A Nanobody Against a Response Regulator Receiver Domain

The target, a response regulator receiver domain from Terriglobia: MAKLLLAEDDEFSRDMLVRRLERSGYETLAAPDGREAWRLARLHRPDLILMDLDMPVMDGRTAIRKLKSDPLTSPIPIIVLTAHTSVEDVAGAVGAGCQAYEAKPIVFRRLLERIEGLLQAVRPE

The starting nanobody (VHH): QVQLQESGGGLVQAGSSLRLACAATGSISSFDFLGWYRQAPGKQRGMVAIINSGGKTAYADSVKGRFTISRDNAKNTVYLQMNSLKPEDTATYYCHALRLGGARPPPGNNIYWGQGTQVTVSS

Computed backbone of the complex, before any changes:
């Protein structure tokens, strides 16, 4: 059973997405900001991180950079979830080291396919 | 299966120009974003230039005014024109592509990378 970490500051979106991911068979940890996401990733070493970019305390781009600079967490694939698709936003997230970029509003079936594909790439059958 | 292949790198003297090209399998018109990133030894990969499907661009501050990204959909190629090269531009340059959506977006990773081409600028 794969373990996911969801970083999302909006409580309702976070709670709804956690429930849907758990119904899909994932163990899911949740963080309200980038600093907590970084802390939980180091402690629990999830198999994949879903990272919103717009968060208080520490934004998602900064969190990605920290995660990818740390050998304990750098192998963990990161999917960015964001409403922002400007060239500057994309360049920043890709440059920080994310593996996938998913635009909001989230289409849950597509998100699951993204997650499954990245988990398979890290875990050869 | 998306494959990106860079070409045009080499060893040049400071002040010279180079033009990098990135050829893609499939149609580059299907990508929402195309770009160039570079990585010098011991450093993280950094953005150089990015272009979206509408032609909007962004550049790293260190290359503004010297580098130009462009795309040619008919040749299925994205280019990086590099003028006034400096030793600090020495790096492996990677082509990148991103596909956000469409009727049937690919599963898994939607960020694609080439294998890189070396640019070495001697003083």
């Amino acid at each position: 059973m794969a373990k996911l970490l969801l970083a999302e500051d909006d409580e309702f979106s976070r709670d709804m997405l956690v429930r849907r991911l758990e119904r899909s068979g994932y163990e899911t940890l949740a963080a309200p900001d980038g600093r907590e996401a970084w802390r939980l990733a180091r402690l629990h070493r999830p198999d994949l991180i879903l990272m919103d970019l717009d968060m208080p305390v520490m934004d998602g781009r900064t969190a990605i950079r920290k995660l990818k600079s740390d050998p304990l967490t750098s192998p963990i694939p990161i999917i960015v979830l964001t409403a922002h698709t400007s060239v500057e936003d994309v360049a920043g997230a890709v440059g920080a080291g994310c593996q996938a970029y998913e635009a909001k509003p989230i289409v849950f079936r597509r998100l699951l396919e993204r997650i499954e594909g990245l988990l398979q790439a890290v875990r050869p059958e | 299966q998306v494959q990106l292949q860079e070409s045009g790198g080499g060893l040049v003297q400071a002040g010279s120009s180079l033009r990098l090209a990135c050829a893609a399998t499939g149609s580059i018109s299907s990508f929402d974003f195309l770009g160039w990133y570079r990585q010098a030894p011991g450093k993280q990969r950094g953005m150089v230039a990015i272009i979206n499907s509408g032609g909007k661009t962004a550049y790293a501050d260190s290359v503004k005014g010297r580098f130009t990204i462009s795309r040619d959909n008919a040749k299925n190629t994205v280019y990086l024109q590099m003028n006034s090269l400096k030793p600090e531009d020495t790096a492996t340059y990677y082509c990148h592509a991103l596909r956000l959506g469409g009727a049937r977006p690919p599963p898994g990773n939607n960020i694609y990378w080439g294998q890189g081409t070396q640019v070495t600028v001697s003083s």

The site has three parts. A largely nonpolar target helix presents Val87, Val90, Ala91 and Val94 to the nanobody's framework and its three binding loops, CDR1 to CDR3. Beside it, target Cys98 and Gln99 lead into a strand carrying Ala100 and Tyr101, which CDR3 lies against. The middle of CDR3 reaches a charged target helix bearing Arg110, Glu113 and Arg114. Residues are numbered sequentially along each chain, not by an antibody scheme.

All structures and binding effects described here are computed predictions, not experimental measurements. Each step is made on the running best, initially the starting design, and compared with it.

1. Changing binder phenylalanine 33 to methionine and isoleucine 50 to methionine is predicted to be harmful. Phe33 covers target Thr85, Ser86, Val87 and Val90, whereas Met33 reaches only the valines. Ile50 meets target Val87, Val90 and Ala91, whereas Met50 keeps only Val87, a residue that binder Lys56 also stops touching. Flexible chains seem to cover this patch less well than a ring and a branched chain, though the two effects cannot be separated. Neither replacement is kept.

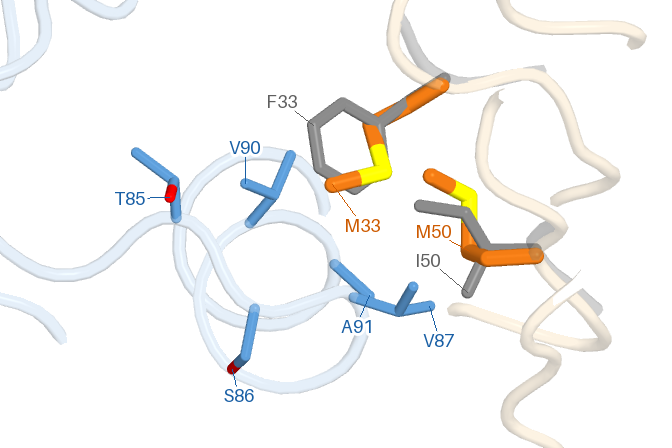
Phenylalanine 33 to methionine and isoleucine 50 to methionine, with old side chains gray, new ones orange, and target Thr85, Ser86, Val87, Val90 and Ala91 blue. In every panel, a dashed line is a polar contact in that particular model; the text counts only contacts that most of the models share.

2. In CDR3, proline 106 to tryptophan with asparagine 110 to methionine is predicted to be severely harmful. Beforehand, the Pro106 backbone hydrogen-bonds to target Arg114, while Asn110 rests against target Ala100 and Arg114 and bonds to the backbone of Tyr101. The variant cannot be placed reliably on the target, so its contacts are unknown. Losing either the proline's stiffness or the asparagine's amide could be responsible, and the pair is discarded.

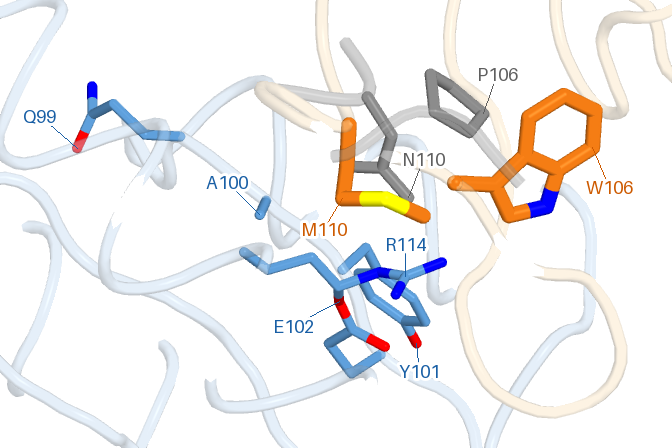
Asparagine 110 to methionine and proline 106 to tryptophan, with target Ala100, Tyr101 and Arg114.

3. Binder proline 107 to leucine is predicted to be harmless, leaving the design about level. Both side chains lie against target Glu113, which suggests that this contact does not need the proline ring. With nothing gained, the running best keeps Pro107.

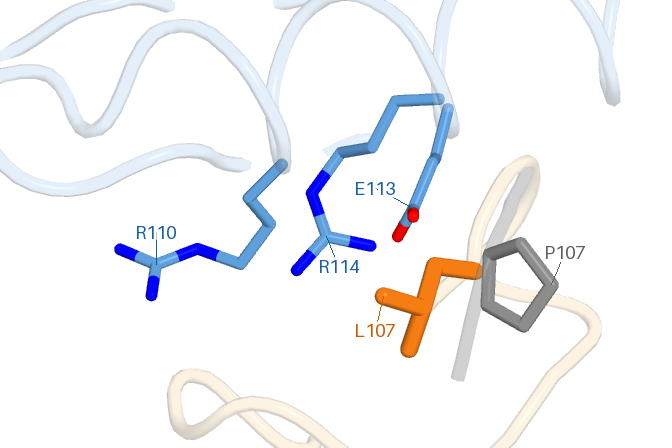
Proline 107 to leucine, with target Arg110, Glu113 and Arg114.

4. The prediction for binder isoleucine 111 to arginine is a very harmful effect. Arginine retains the contacts with target Val94, Cys98, Gln99 and Ala100, and even adds a hydrogen bond to the Cys98 backbone. That bond probably cannot repay the cost of drawing a charged group out of water onto a largely nonpolar patch. Ile111 stays.

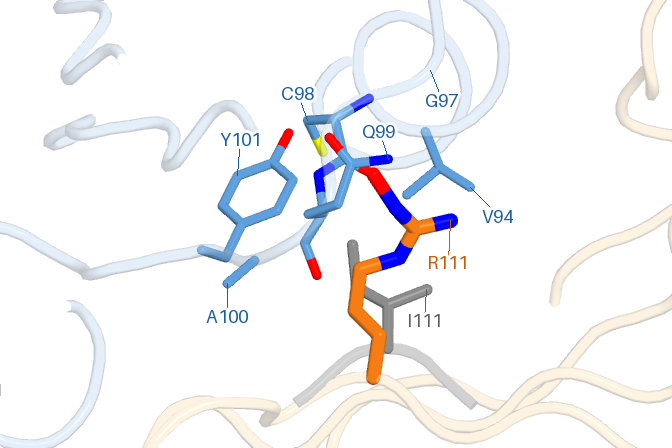
Isoleucine 111 to arginine, with target Val94 and Gly97 through Tyr101.

5. This step combines binder leucine 100 to tyrosine, proline 106 to isoleucine and isoleucine 111 to threonine, and is predicted to be harmful. Tyr100 keeps target Thr85 and Tyr101, reaches target Ala103, and bonds through its backbone to target Arg110. Ile106 preserves the backbone bond to target Arg114. The smaller Thr111 bonds to the backbone of target Gln99 but gives up Val94, Cys98 and Ala100. That lost packing is a plausible cause, although no replacement is isolated. All three are dropped.

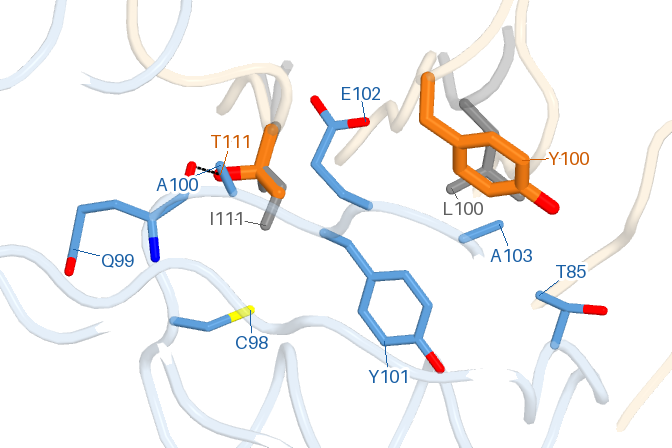
Leucine 100 to tyrosine and isoleucine 111 to threonine, with target Thr85 and Cys98 through Ala103.

6. In CDR2, threonine 57 to alanine is predicted to be helpful. Either residue only grazes target Val87, and binder Phe33 loses its contact with target Ser86, so the contacts do not explain the gain. The Ala57 design becomes the running best.

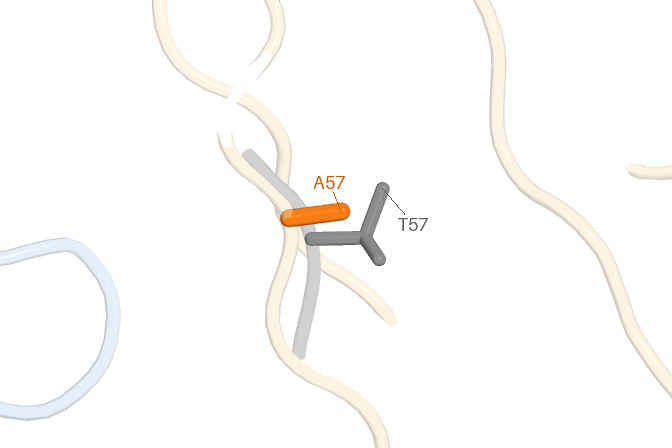
Threonine 57 to alanine, with no target residue near enough to be drawn.

7. Binder asparagine 110 to glutamate is predicted to be strongly harmful. No dependable model of the complex emerges. Glutamate might seem a natural partner for target Arg114, but it is longer than asparagine and its charged side chain cannot donate a hydrogen bond. It may therefore be unable to reproduce the fit against target Ala100 and the Tyr101 backbone. Asn110 is retained.

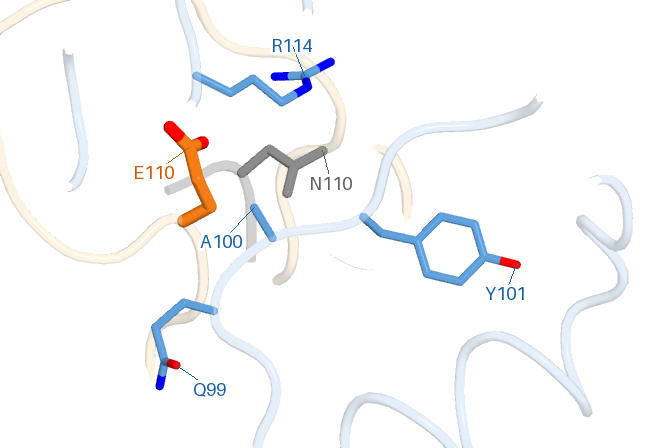
Asparagine 110 to glutamate, with target Gln99, Ala100, Tyr101 and Arg114.

8. Together, binder phenylalanine 33 to tyrosine and isoleucine 111 to tryptophan are predicted to be very harmful. Both keep their packing partners and add a hydrogen bond to the target backbone, Tyr33 at Thr85 and Trp111 at Gln99. Elsewhere, binder Tyr37 loses its bond to the target Ala91 backbone, and binder Leu98 and Pro107 part from target Val90 and Glu113, respectively. One or both larger side chains may nudge the nanobody out of position. Neither is carried forward.

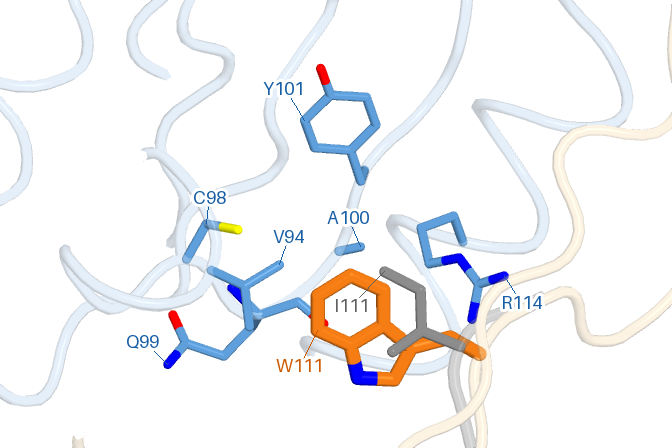
Isoleucine 111 to tryptophan, with the old binder laid onto the new pose, beside target Val94, Cys98 through Tyr101, and Arg114.

9. Binder alanine 103 to proline, paired with isoleucine 111 to phenylalanine, is predicted to be helpful. Phe111 keeps target Val94, Cys98, Gln99 and Ala100 and extends to Tyr101. Pro103 brushes target Val107, where alanine had no stable contact. Binder Asn110 gains a hydrogen bond to target Arg114 as binder Pro106 loses its own. Binder Tyr37 trades its bond to target Ala91 for packing, and binder Pro107 leaves target Glu113. Broader nonpolar coverage, a stiffer loop or both may account for the gain. Both replacements enter the running best.

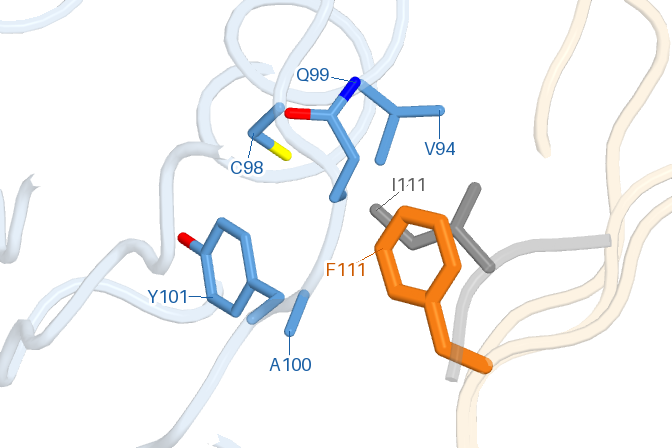
Isoleucine 111 to phenylalanine, with target Val94 and Cys98 through Tyr101.

10. Changing binder asparagine 110 to serine is predicted to be severely harmful. Serine still touches target Arg114 but no longer hydrogen-bonds to it, and binder Tyr37 and Leu98 lose target Ala91 and Val90, respectively. With glutamate also disfavored, polarity alone appears insufficient: the reach and bonding geometry of the amide probably matter. The running best is unchanged.

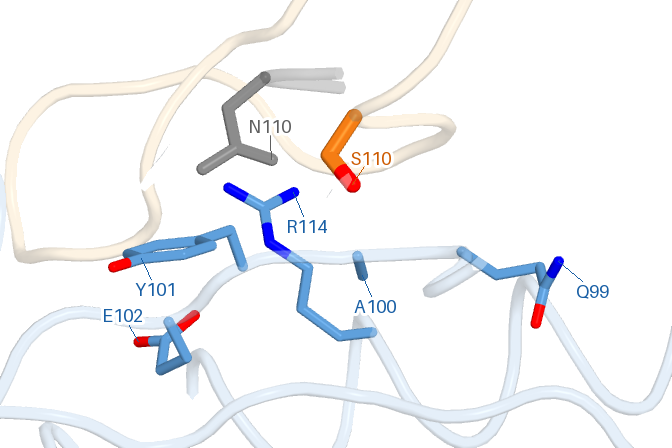
Asparagine 110 to serine, with target Gln99 through Glu102 and Arg114.

11. For binder phenylalanine 111 to arginine, the predicted effect is strongly harmful. As in step 4, arginine bonds to the backbone of target Cys98, but here it loses Gln99 and Tyr101. Binder Asn110 shifts its hydrogen bond from target Arg114 to the Tyr101 backbone, and binder Pro106 regains its bond to Arg114. Binder Tyr37 and Leu98 again lose target Ala91 and Val90. A charge seems ill suited to this patch in either background, and Phe111 stays.

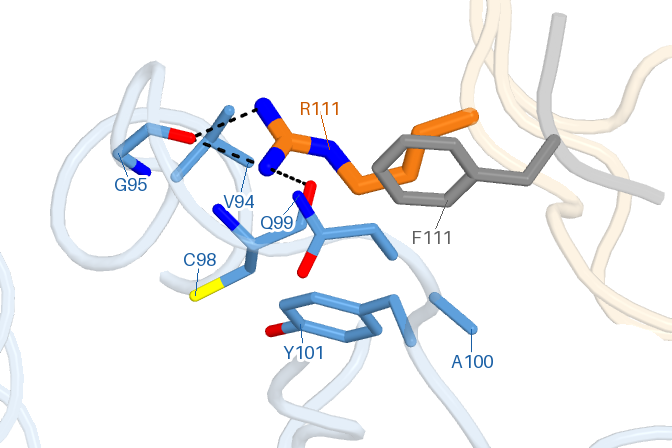
Phenylalanine 111 to arginine, with target Val94, Gly95 and Cys98 through Tyr101.

12. Binder phenylalanine 111 to lysine is predicted to be very harmful. Its placement on the target is too uncertain for contacts to be read. The result agrees with the arginine steps, suggesting that a flexible, positive side chain is a poor substitute for nonpolar packing between target Val94 and Tyr101. The replacement is discarded.

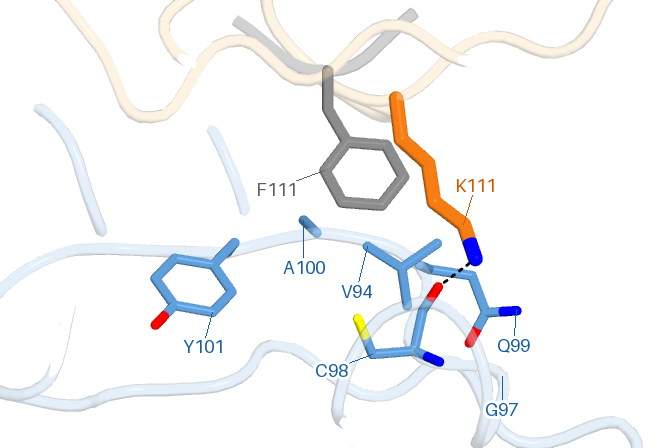
Phenylalanine 111 to lysine, with target Val94 and Gly97 through Tyr101.

13. Binder phenylalanine 33 to leucine, proline 106 to tyrosine and asparagine 110 to lysine are jointly predicted to be severely harmful. The step removes the ring covering target Thr85, Val87 and Val90 and the amide bonded to target Arg114; binder Pro106 has no lasting contact at this stage. Lysine could be repelled by Arg114, but without a trustworthy structure the cause remains open. None of the three is kept.

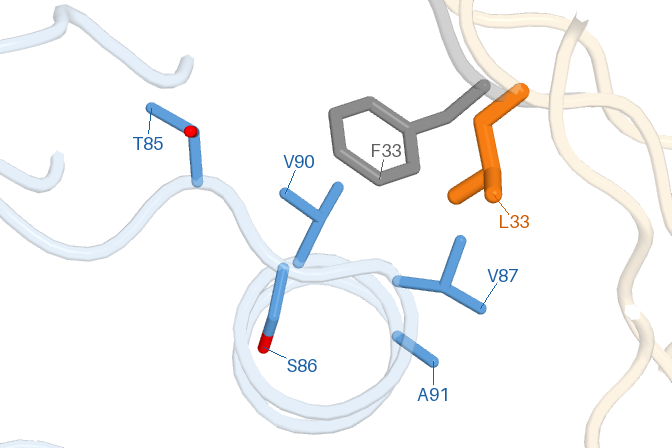
Phenylalanine 33 to leucine, with target Thr85, Ser86, Val87, Val90 and Ala91.

14. Changing binder phenylalanine 111 to tyrosine is predicted to be strongly harmful. Only a hydroxyl is added, yet the nanobody no longer has a well-defined position on the target. The patch around target Val94 and Tyr101 may offer that group neither room nor a bonding partner. An aromatic ring alone is apparently not enough, and Phe111 remains.

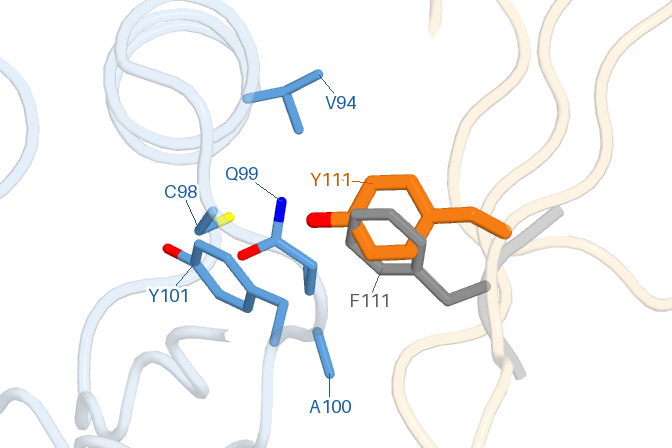
Phenylalanine 111 to tyrosine, with target Val94 and Cys98 through Tyr101.

15. In CDR3, proline 105 to threonine, asparagine 109 to aspartate and asparagine 110 to leucine are predicted to be very harmful as a set. Thr105 only skims target Arg110, which the proline sat against, and Asp109 loses a marginal contact with target Arg114. Leu110 touches Arg114 but lacks the hydrogen bond. Binder Gly101 gains a backbone bond with target Tyr101, while binder Tyr37, Lys56 and Leu98 lose target Ala91, Val87 and Tyr101, respectively. The missing amide fits steps 7 and 10, though the other replacements may contribute. The running best stands.

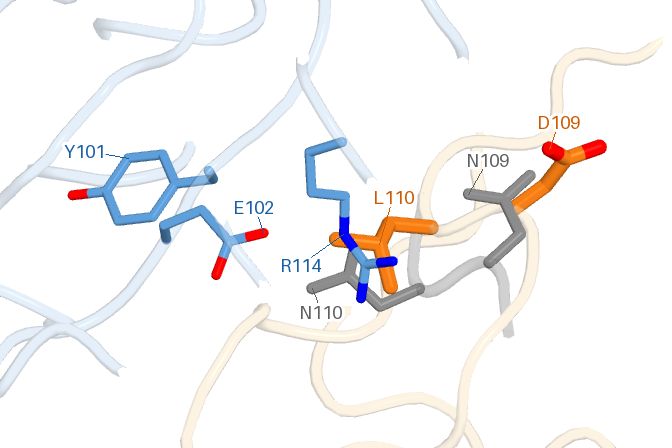
Asparagine 110 to leucine and asparagine 109 to aspartate, with target Tyr101, Glu102 and Arg114.

16. The combination of binder isoleucine 50 to valine, alanine 58 to leucine and arginine 99 to asparagine is predicted to be helpful. Val50 keeps target Val87 and Ala91 but not Val90, and Leu58 lays a larger side chain on target Val87 and Glu88. Binder position 99 has no stable target contact before or after. Binder Lys56 gains a salt bridge with Glu88, while binder Tyr37 and Met47 leave Ala91. Redistributing bulk in CDR2 may allow that charge pair to form, but no single replacement can be credited. All three are kept.

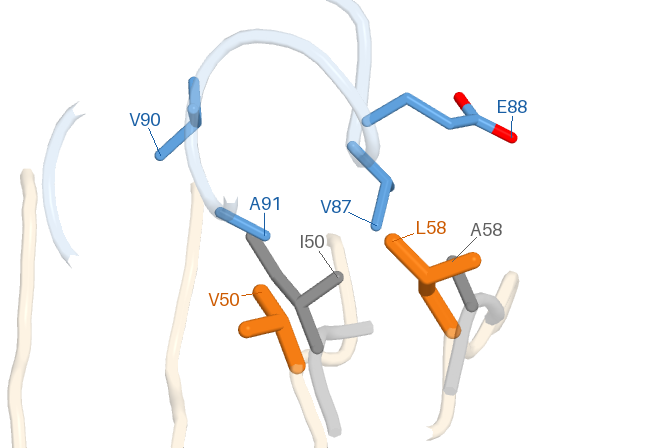
Isoleucine 50 to valine and alanine 58 to leucine, with target Val87, Glu88, Val90 and Ala91.

The design from step 16 is the best overall, carrying Val50, Ala57, Leu58, Asn99, Pro103 and Phe111. It is predicted to be far better than the start, and its interface is modelled with confidence.

Its sequence: QVQLQESGGGLVQAGSSLRLACAATGSISSFDFLGWYRQAPGKQRGMVAVINSGGKALYADSVKGRFTISRDNAKNTVYLQMNSLKPEDTATYYCHALNLGGPRPPPGNNFYWGQGTQVTVSS

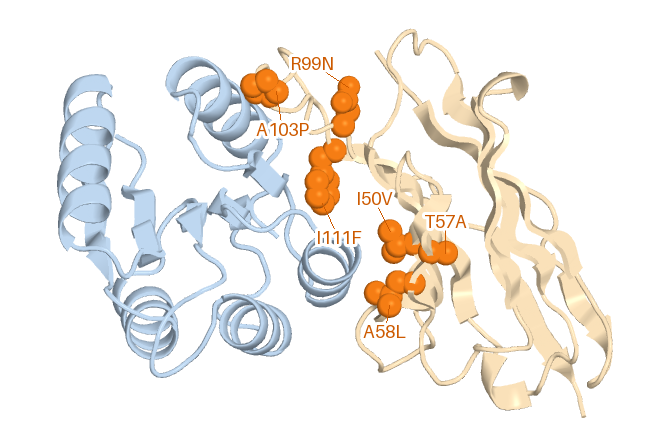
The whole final complex, with the target pale blue, the binder pale orange and side chains that differ from the start as orange spheres.

The predictions favor a binder that covers the target's Val87 to Val94 helix with mostly nonpolar side chains. Binder Phe33, Val50 and Leu58 gather around Val87, binder Tyr37, His96 and Trp113 meet Val94, and binder Leu98 and Leu100 extend the cover to target Tyr101. At the edge, binder Lys56 pairs with target Glu88. The charged target helix is held largely through CDR3 backbone hydrogen bonds, and binder position 107 there accepts leucine as well as proline.

The clearest predicted preferences are at binder positions 110 and 111. Position 110 favors asparagine, whose amide can bond to target Arg114 or the Tyr101 backbone; glutamate, serine and every combination that removes it fare much worse. Position 111 favors a wholly nonpolar side chain, isoleucine or, in the best design, phenylalanine, and disfavors arginine, lysine and tyrosine. Binder Phe33 is prudently kept, although it is changed only in combinations. Across this surface, the predictions argue against trading nonpolar fit for an extra hydrogen bond to the target backbone.